Antibody design against a Nif11 domain-containing protein

The target was a Nif11 domain-containing protein from Synechococcales, or possibly one domain of it. The site was a largely helical surface mixing hydrophobic, polar and charged side chains, and the binder was an antibody Fv.

Target sequence: MGKKCTKYEKEKRILQFVQMLSKGAVNSELIRYAADEWGIGKRQAEDYLAEARQVVIDDVNHDRKVVVAEMVHMMKAVMKEGFRTGQLNSVIGAANTLSRVAKL

Starting antibody: VH: EVQLQQSGPELVRPGASMKISCKASGYRSRYYFMNWVKQSHGKNLEWIGLISPLRGFISYNQKFKGKATLTVDKSSSTAYMELLSLTSEDSAVYYCARLNVLPGGFTYFDYWGQGTTLTVSS VL: QAVVTQESALTTSPGETVTLTCRSSTGAITEDTDVNWVQEKPDHLFTGLIGGTNNRVPGVPARFSGSLIGDKAALTITGAQTEDEAIYFCALLLDDHTVFGGGTKLTVL

Modelled complex:
Amino acid sequence: MGKKCTKYEKEKRILQFVQMLSKGAVNSELIRYAADEWGIGKRQAEDYLAEARQVVIDDVNHDRKVVVAEMVHMMKAVMKEGFRTGQLNSVIGAANTLSRVAKL
Amino acid sequence: EVQLQQSGPELVRPGASMKISCKASGYRSRYYFMNWVKQSHGKNLEWIGLISPLRGFISYNQKFKGKATLTVDKSSSTAYMELLSLTSEDSAVYYCARLNVLPGGFTYFDYWGQGTTLTVSS
Amino acid sequence: QAVVTQESALTTSPGETVTLTCRSSTGAITEDTDVNWVQEKPDHLFTGLIGGTNNRVPGVPARFSGSLIGDKAALTITGAQTEDEAIYFCALLLDDHTVFGGGTKLTVL
């Protein structure tokens, strides 16, 4: 076992947890995995788990922000074209959609 | 299907800088390490460095410190390598390569980009 | 500053078993060493074969296996095929650094 806990080793452990979480692993599986593979106790495994969950949370929030940004741009284009062509129902629909998205 | 699409071949003058891109598709790029590798004369491979997707870990081969700078753009799933102060010795084919983490903390390279040929004219 | 040494070339025939080796200048390669094998086919086509000494990358044919032989890492191709003609690189992943060997040109006649 040449597994010193260097900064790189910790990075690998966090990413392993991230991958396991993304595939639906539960806390008890992750804690057991950490004990078996890394020889660490529950408290340290929970610290890694907290870091891994934050990575997953940040990833999900990034995807959501991209989708929101795309929706905003699309709705502004609809509003511009609706004003140009006199399709005011389309303008109102896009404005309502923007209002819902902006509540976030 | 996983793809790593690199930017096209470059012809540059000595002393210039240039940036090679590696766009990832078909997987969540933030969950894997990205490595950069130099191939000289179609044979020899030298590891340049790696970058962690979300936590900002970067490691460089000491030979390439000050020569290469690795970055990622999470929004476009694109990794970049910038090469500075180019000389004829930097003429080579450069690859991005994905590194996956295995149980037990071992790793494997699996997918490689198609390569980017850099020619530094003297 | 590890130097990773491989045979420069090997020749085999279809159906034969061939073993490529990989040695480190800094000491024995052990079961704790992260050894990777990578295949290069013409036109810069790189494919990962093995990591962690003996773990095949998903999709790699079962005829490729990795092992330790004494103080060296080995890649064995059991029942070589003509499409296995390629350059094979050994890589040692030493903590956060990777060191590539010089590559072995395998010819299948």
């Amino acid at each position: 076992m040449g597994k010193k806990c260097t900064k790189y080793e910790k990075e690998k452990r966090i990413l392993q947890f991230v991958q396991m979480l993304s595939k639906g692993a539960v806390n008890s599986e992750l804690i057991r995995y950490a004990a078996d593979e890394w020889g660490i106790g529950k408290r340290q495994a929970e610290d890694y788990l907290a870091e891994a969950r934050q990575v997953v949370i940040d990833d999900v929030n990034h995807d959501r922000k991209v989708v929101v940004a795309e929706m905003v741009h699309m709705m502004k284009a609809v509003m511009k074209e609706g004003f140009r062509t006199g399709q005011l129902n389309s303008v109102i629909g896009a404005a309502n959609t923007l209002s819902r998205v902006a509540k976030l | 299907e996983v793809q790593l699409q690199q930017s096209g071949p470059e012809l540059v003058r000595p002393g210039a800088s240039m940036k090679i891109s590696c766009k990832a598709s078909g997987y969540r790029s933030r969950y894997y390490f990205m490595n950069w590798v130099k191939q000289s004369h179609g044979k020899n491979l030298e590891w340049i460095g790696l970058i962690s997707p979300l936590r900002g870990f970067i490691s460089y081969n000491q030979k390439f410190k000050g020569k290469a700078t690795l970055t990622v753009d999470k929004s476009s799933s694109t990794a970049y390598m910038e090469l500075l102060s180019l000389t004829s010795e930097d003429s080579a084919v450069y690859y991005c390569a994905r590194l996956n983490v295995l149980p037990g903390g071992f790793t494997y390279f699996d997918y490689w980009g198609q390569g980017t040929t850099l020619t530094v004219s003297s | 500053q590890a130097v990773v040494t491989q045979e420069s070339a090997l020749t085999t025939s279809p159906g034969e078993t061939v073993t490529l080796t990989c040695r480190s200048s800094t000491g024995a390669i052990t079961e704790d060493t992260d050894v990777n094998w990578v295949q290069e086919k013409p036109d810069h086509l790189f494919t990962g074969l093995i990591g962690g000494t003996n773990n095949r990358v998903p999709g790699v044919p079962a005829r490729f296996s990795g092992s330790l032989i004494g103080d060296k890492a080995a890649l064995t191709i059991t029942g070589a095929q003509t499409e296995d003609e390629a350059i094979y690189f050994c890589a040692l992943l030493l903590d956060d650094h990777t060191v590539f060997g010089g590559g072995t040109k395998l010819t299948v006649l």

All structures, and all gains or losses of binding, came from computation rather than measurement. Numbering is sequential along each chain, with antibody residues marked heavy or light.

At the start, heavy CDR-H1 reached target D59, CDR-H2 lay against target Y8 and E11, and CDR-H3 met target K12, Q16 and Q19. Light CDR-L3 touched target T6 and Y8. This antibody served as the current lead until a design surpassed it.

The first design carried heavy F57I in CDR-H2. Its predicted affinity was about the same as that of the current lead. Phenylalanine had packed against target K7, Y8 and E11, whereas isoleucine reached only K7. Contacts shifted elsewhere too, but the ring appeared dispensable. The edit was not kept.

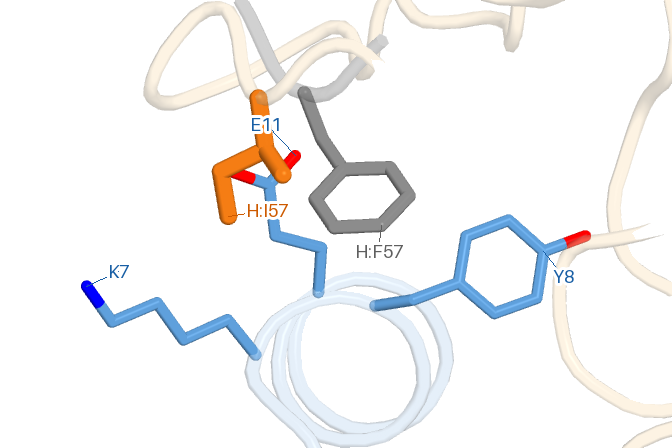
Heavy F57I beside target K7, Y8 and E11, with the old side chain gray, the new one orange and target residues blue. Only one of the repeated predictions is pictured each time, with dashes for its possible hydrogen bonds; only those that persist from model to model count as bonds in the text.

After heavy G105N in CDR-H3, modelled binding remained comparable. Glycine's backbone had hydrogen-bonded to target K12; asparagine bonded to K12 and, through its backbone, to Q16. Heavy L102 lost its own bond to Q16, suggesting an exchange of contacts with little net benefit. Glycine stayed.

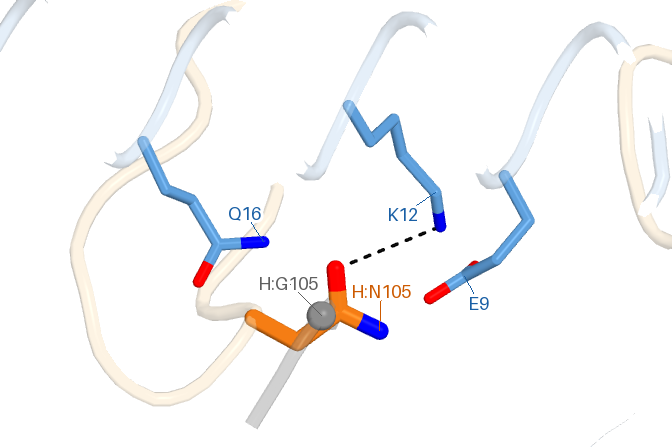
Heavy G105N with target E9, K12 and Q16.

What heavy R30Q+S52R + light D96L did to predicted binding was weaken it greatly. Heavy R30 had formed salt bridges with target D59 and D63, heavy S52 had hydrogen-bonded to target E11, and light D96 had rested on target Y8. The variant could not be placed reliably on the target. Lost charge pairing or crowding at heavy 52 might have contributed, but no single edit could be blamed, and none was retained.

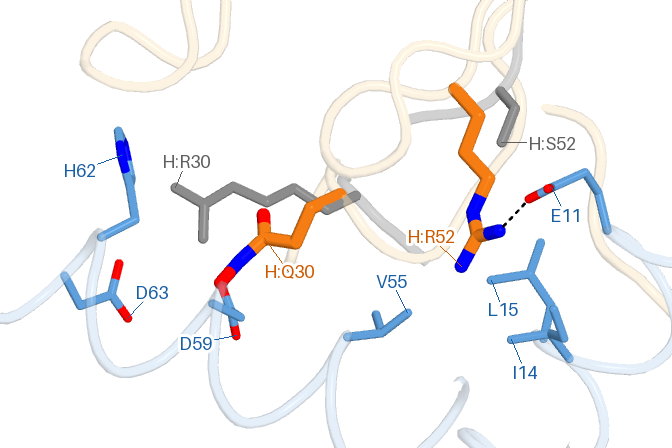
Heavy R30Q+S52R with target E11, L15, V55, D59 and D63.

The light D32G variant, altered in CDR-L1, seemed to match the current lead in computed affinity. Aspartate had only grazed target M1, and glycine made no lasting contact, so this position probably contributed little. The edit was set aside.

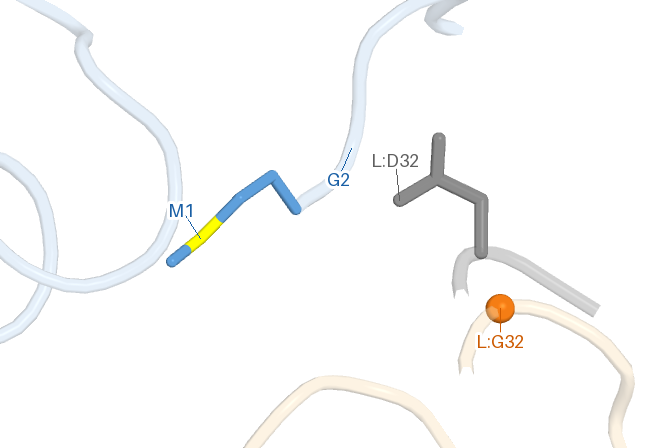
Light D32G near target M1 and G2.

After heavy R55N+G104P + light L93W, predicted binding improved. In CDR-H2, heavy R55 had formed salt bridges with target E11 and E51 but sat near the like charge of K10; asparagine only brushed the two glutamates. In CDR-H3, proline gave up glycine's backbone bonds to target K3 and E37, while the light-chain tryptophan just reached target Y8. Elsewhere, heavy Y31, Y32 and P53 gained packing on target V55, Q19 and L15, respectively. Reduced repulsion or a stiffer loop may have helped, though the edits were not tested separately. This design became the current lead.

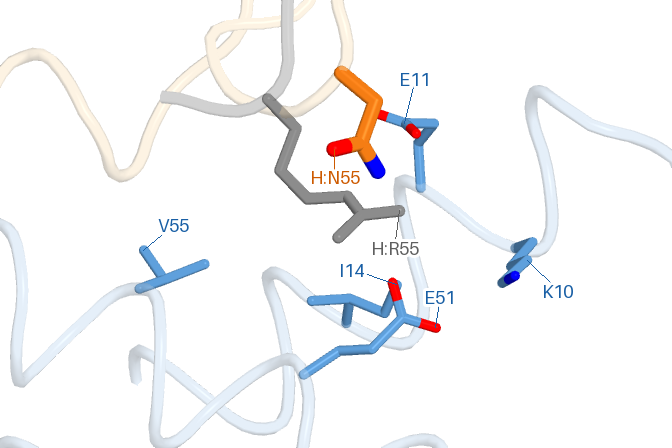
Heavy R55N with target K10, E11, E51 and V55.

What heavy F57R did to modelled binding was strengthen it. Like phenylalanine, arginine packed on target K7, Y8 and E11, but it added a salt bridge to E11, which also gained a hydrogen bond from heavy N55. Isoleucine had made little difference here, so the benefit plausibly came from a long side chain ending in a positive charge. The edit was carried forward.

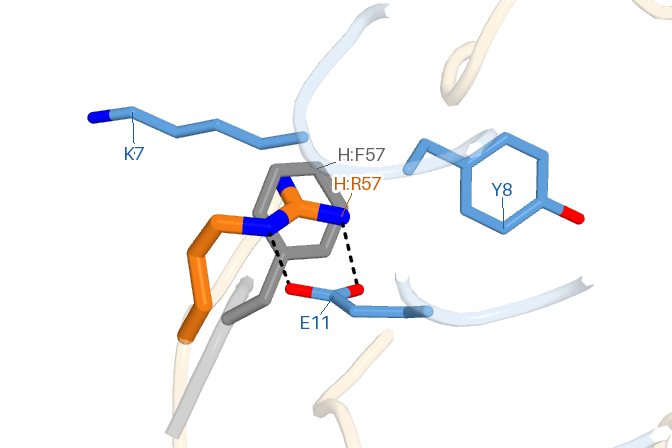
Heavy F57R with target K7, Y8 and E11.

With heavy P103Y in CDR-H3, predicted affinity was lower than that of the current lead. Proline had packed on target M20 and Y33, while tyrosine found no stable contact despite its size. The compact ring probably both fitted this hydrophobic patch and shaped the loop. Proline was retained.

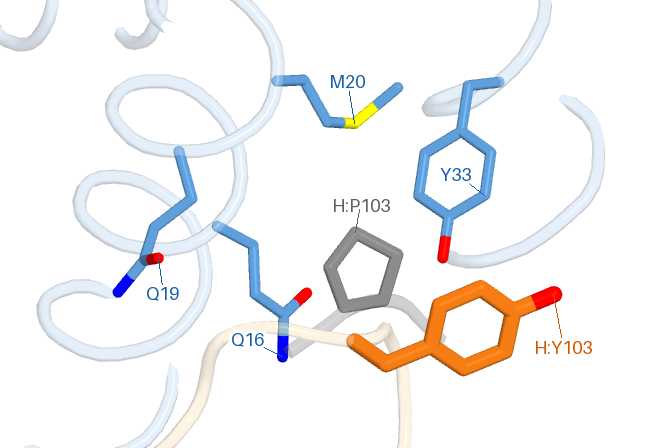
Heavy P103Y with target Q16, Q19, M20 and Y33.

After heavy L54V+V101A + light D95G, computed binding deteriorated sharply. Valine at heavy 54 preserved leucine's packing on target E11, I14, L15 and V55. Alanine at heavy 101 kept target K12 but lost Q16, and the light-chain glycine lost aspartate's hydrogen bond and packing at target T6. Heavy P103 also left its patch. Shortening these side chains together may have loosened the fit, but their individual effects were unknown. The design was dropped.

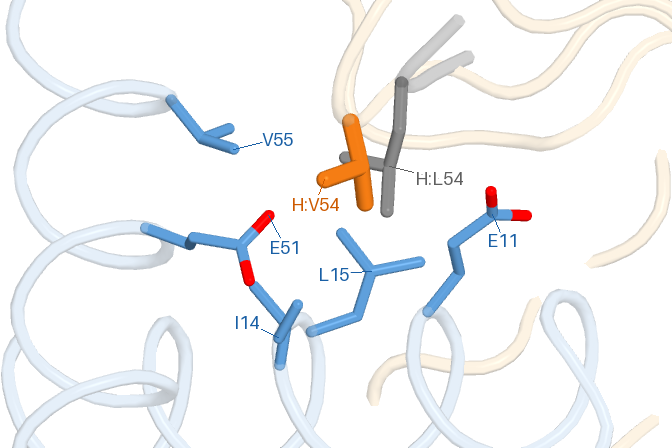
Heavy L54V with target E11, I14, L15 and V55.

What heavy T107P, in CDR-H3, did to predicted binding was strengthen it. Threonine had barely reached target Y8 and K12, and proline merely skimmed Y8. The gains lay elsewhere: heavy V101 added packing on target L15 and a backbone bond to Q16, and heavy Y31 made a backbone bond to Q19, although some other contacts were lost. Proline restricts backbone motion and may have held the loop in a favorable shape. This became the current lead.

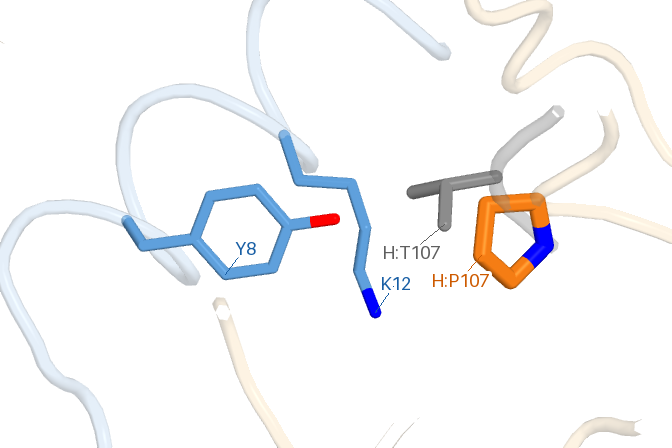
Heavy T107P near target Y8 and K12.

The heavy R28I variant, changed in CDR-H1, had a lower modelled affinity than the current lead. Isoleucine still packed on target D59 but could not replace arginine's salt bridge, suggesting that the charge mattered at this acidic edge. Arginine stayed.

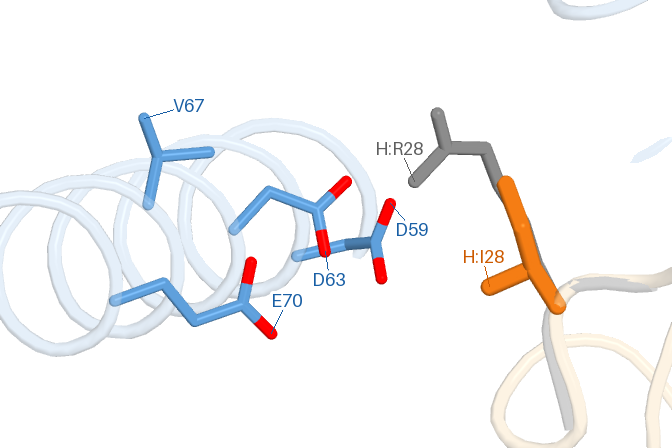
Heavy R28I with target D59, D63, V67 and E70.

After heavy F106W in CDR-H3, predicted binding remained comparable. Both rings packed on target K12 and Q16, and tryptophan added a hydrogen bond to target Y33. That bond brought no evident benefit, perhaps because it merely replaced one to water. The edit was not adopted.

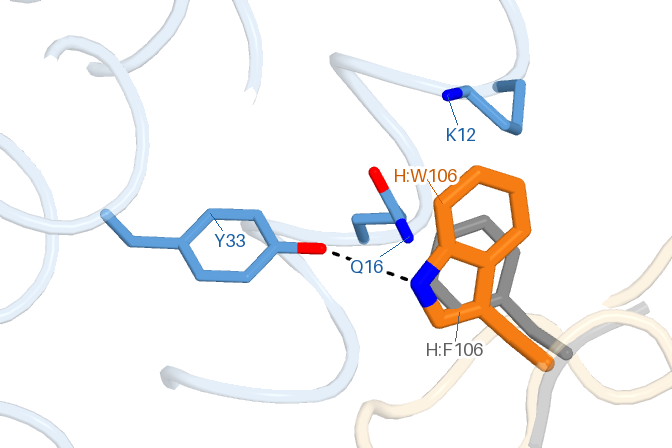
Heavy F106W with target K12, Q16 and Y33.

What heavy Y32H, in CDR-H1, did to computed binding was weaken it greatly. Tyrosine had packed on target Q19, whereas histidine held no steady contact. Heavy V101 also lost its backbone bond to Q19, so the smaller, more polar ring may have unsettled neighboring CDR-H3. Tyrosine was kept.

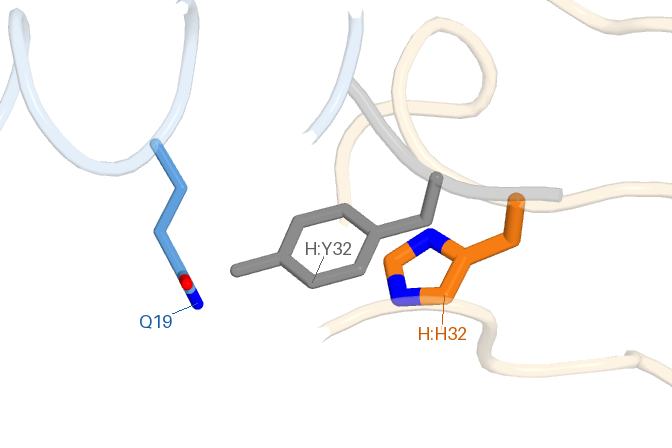
Heavy Y32H beside target Q19.

Heavy P103Y was tried again, now alongside heavy P107, and its predicted affinity fell far below that of the current lead. Proline's packing on target M20 and Y33 again vanished with nothing in its place. This time heavy V101 also lost its bond to target Q19, and heavy F106 its packing on K12, consistent with a wider disturbance of the loop. The edit was discarded.

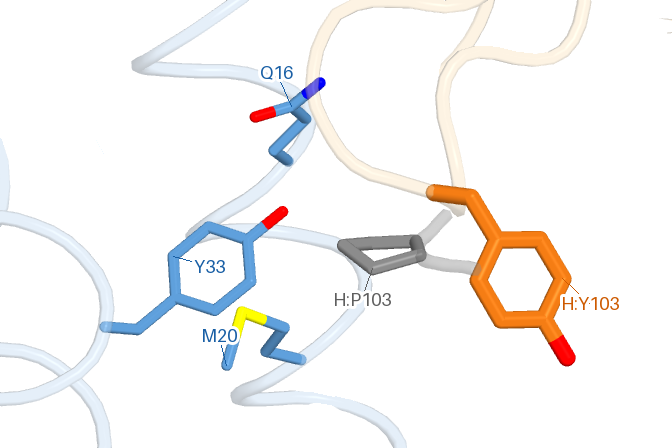
Heavy P103Y with target Q16, M20 and Y33.

After heavy Y32F, modelled binding deteriorated. Phenylalanine preserved the packing on target Q19, yet heavy V101 lost its backbone bond to that residue and heavy L102 its packing on target K23. Taken with the histidine result, this suggested that both ring and hydroxyl helped support CDR-H3, although no target contact explained the hydroxyl's role. Tyrosine remained.

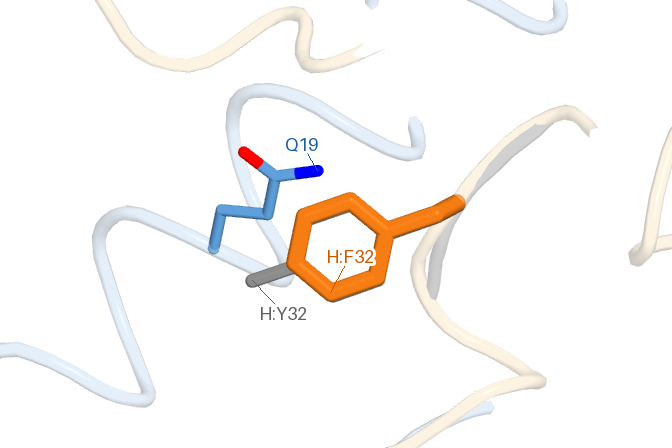
Heavy Y32F beside target Q19.

What heavy Y31L, in CDR-H1, did to predicted binding was weaken it. Tyrosine had packed on target V18, V55 and D59, hydrogen-bonded to D59 and made a backbone bond to Q19. Leucine kept only V18, presumably lacking the reach and polar tip to span these helices. The edit was not kept.

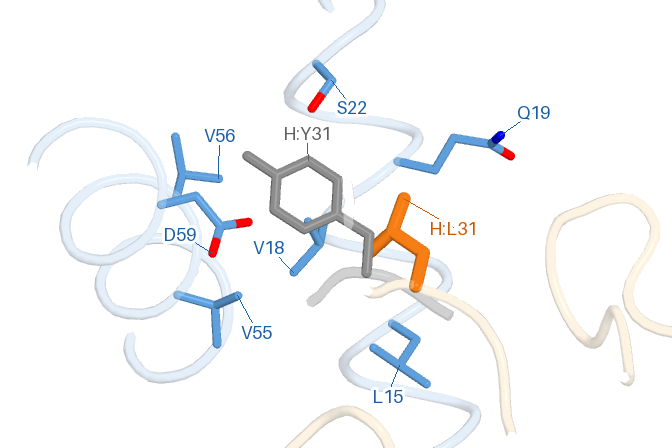
Heavy Y31L with target V18, Q19, V55 and D59.

The best design overall therefore carried heavy R55N+F57R+G104P+T107P + light L93W. It was predicted to bind far better than the starting antibody, with a confidently modelled interface.

Final antibody: VH: EVQLQQSGPELVRPGASMKISCKASGYRSRYYFMNWVKQSHGKNLEWIGLISPLNGRISYNQKFKGKATLTVDKSSSTAYMELLSLTSEDSAVYYCARLNVLPPGFPYFDYWGQGTTLTVSS VL: QAVVTQESALTTSPGETVTLTCRSSTGAITEDTDVNWVQEKPDHLFTGLIGGTNNRVPGVPARFSGSLIGDKAALTITGAQTEDEAIYFCALWLDDHTVFGGGTKLTVL

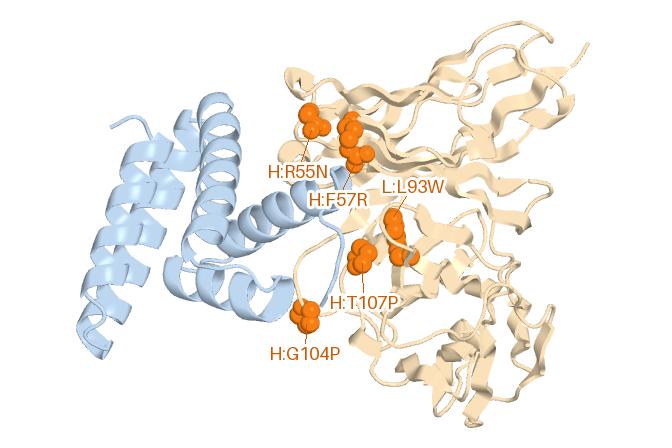
The final complex, with the target pale blue, the antibody pale orange and side chains that differ from the start shown as orange spheres.

The predictions favored a binder with a hydrophobic center flanked by charge pairs. Heavy F33, P53, L54 and V101 covered target L15 and its neighbors, though none was tested alone. Arginine was preferred at heavy 57 for target E11 and at heavy 28 for target D59. Tyrosine suited heavy 31, spanning target V18, V55 and D59, and heavy 32, against target Q19. In CDR-H3, the models favored proline at heavy 103, on target M20 and Y33, and at heavy 107, where it probably shaped the loop that bonded to target Q16 and Q19.

The changes to avoid, by these predictions, were replacing either tyrosine with a smaller side chain, removing the charge at heavy 28, putting a bulky ring at heavy 103, and shortening several contact residues together. An extra hydrogen bond at heavy 105 or 106 did not by itself raise predicted affinity.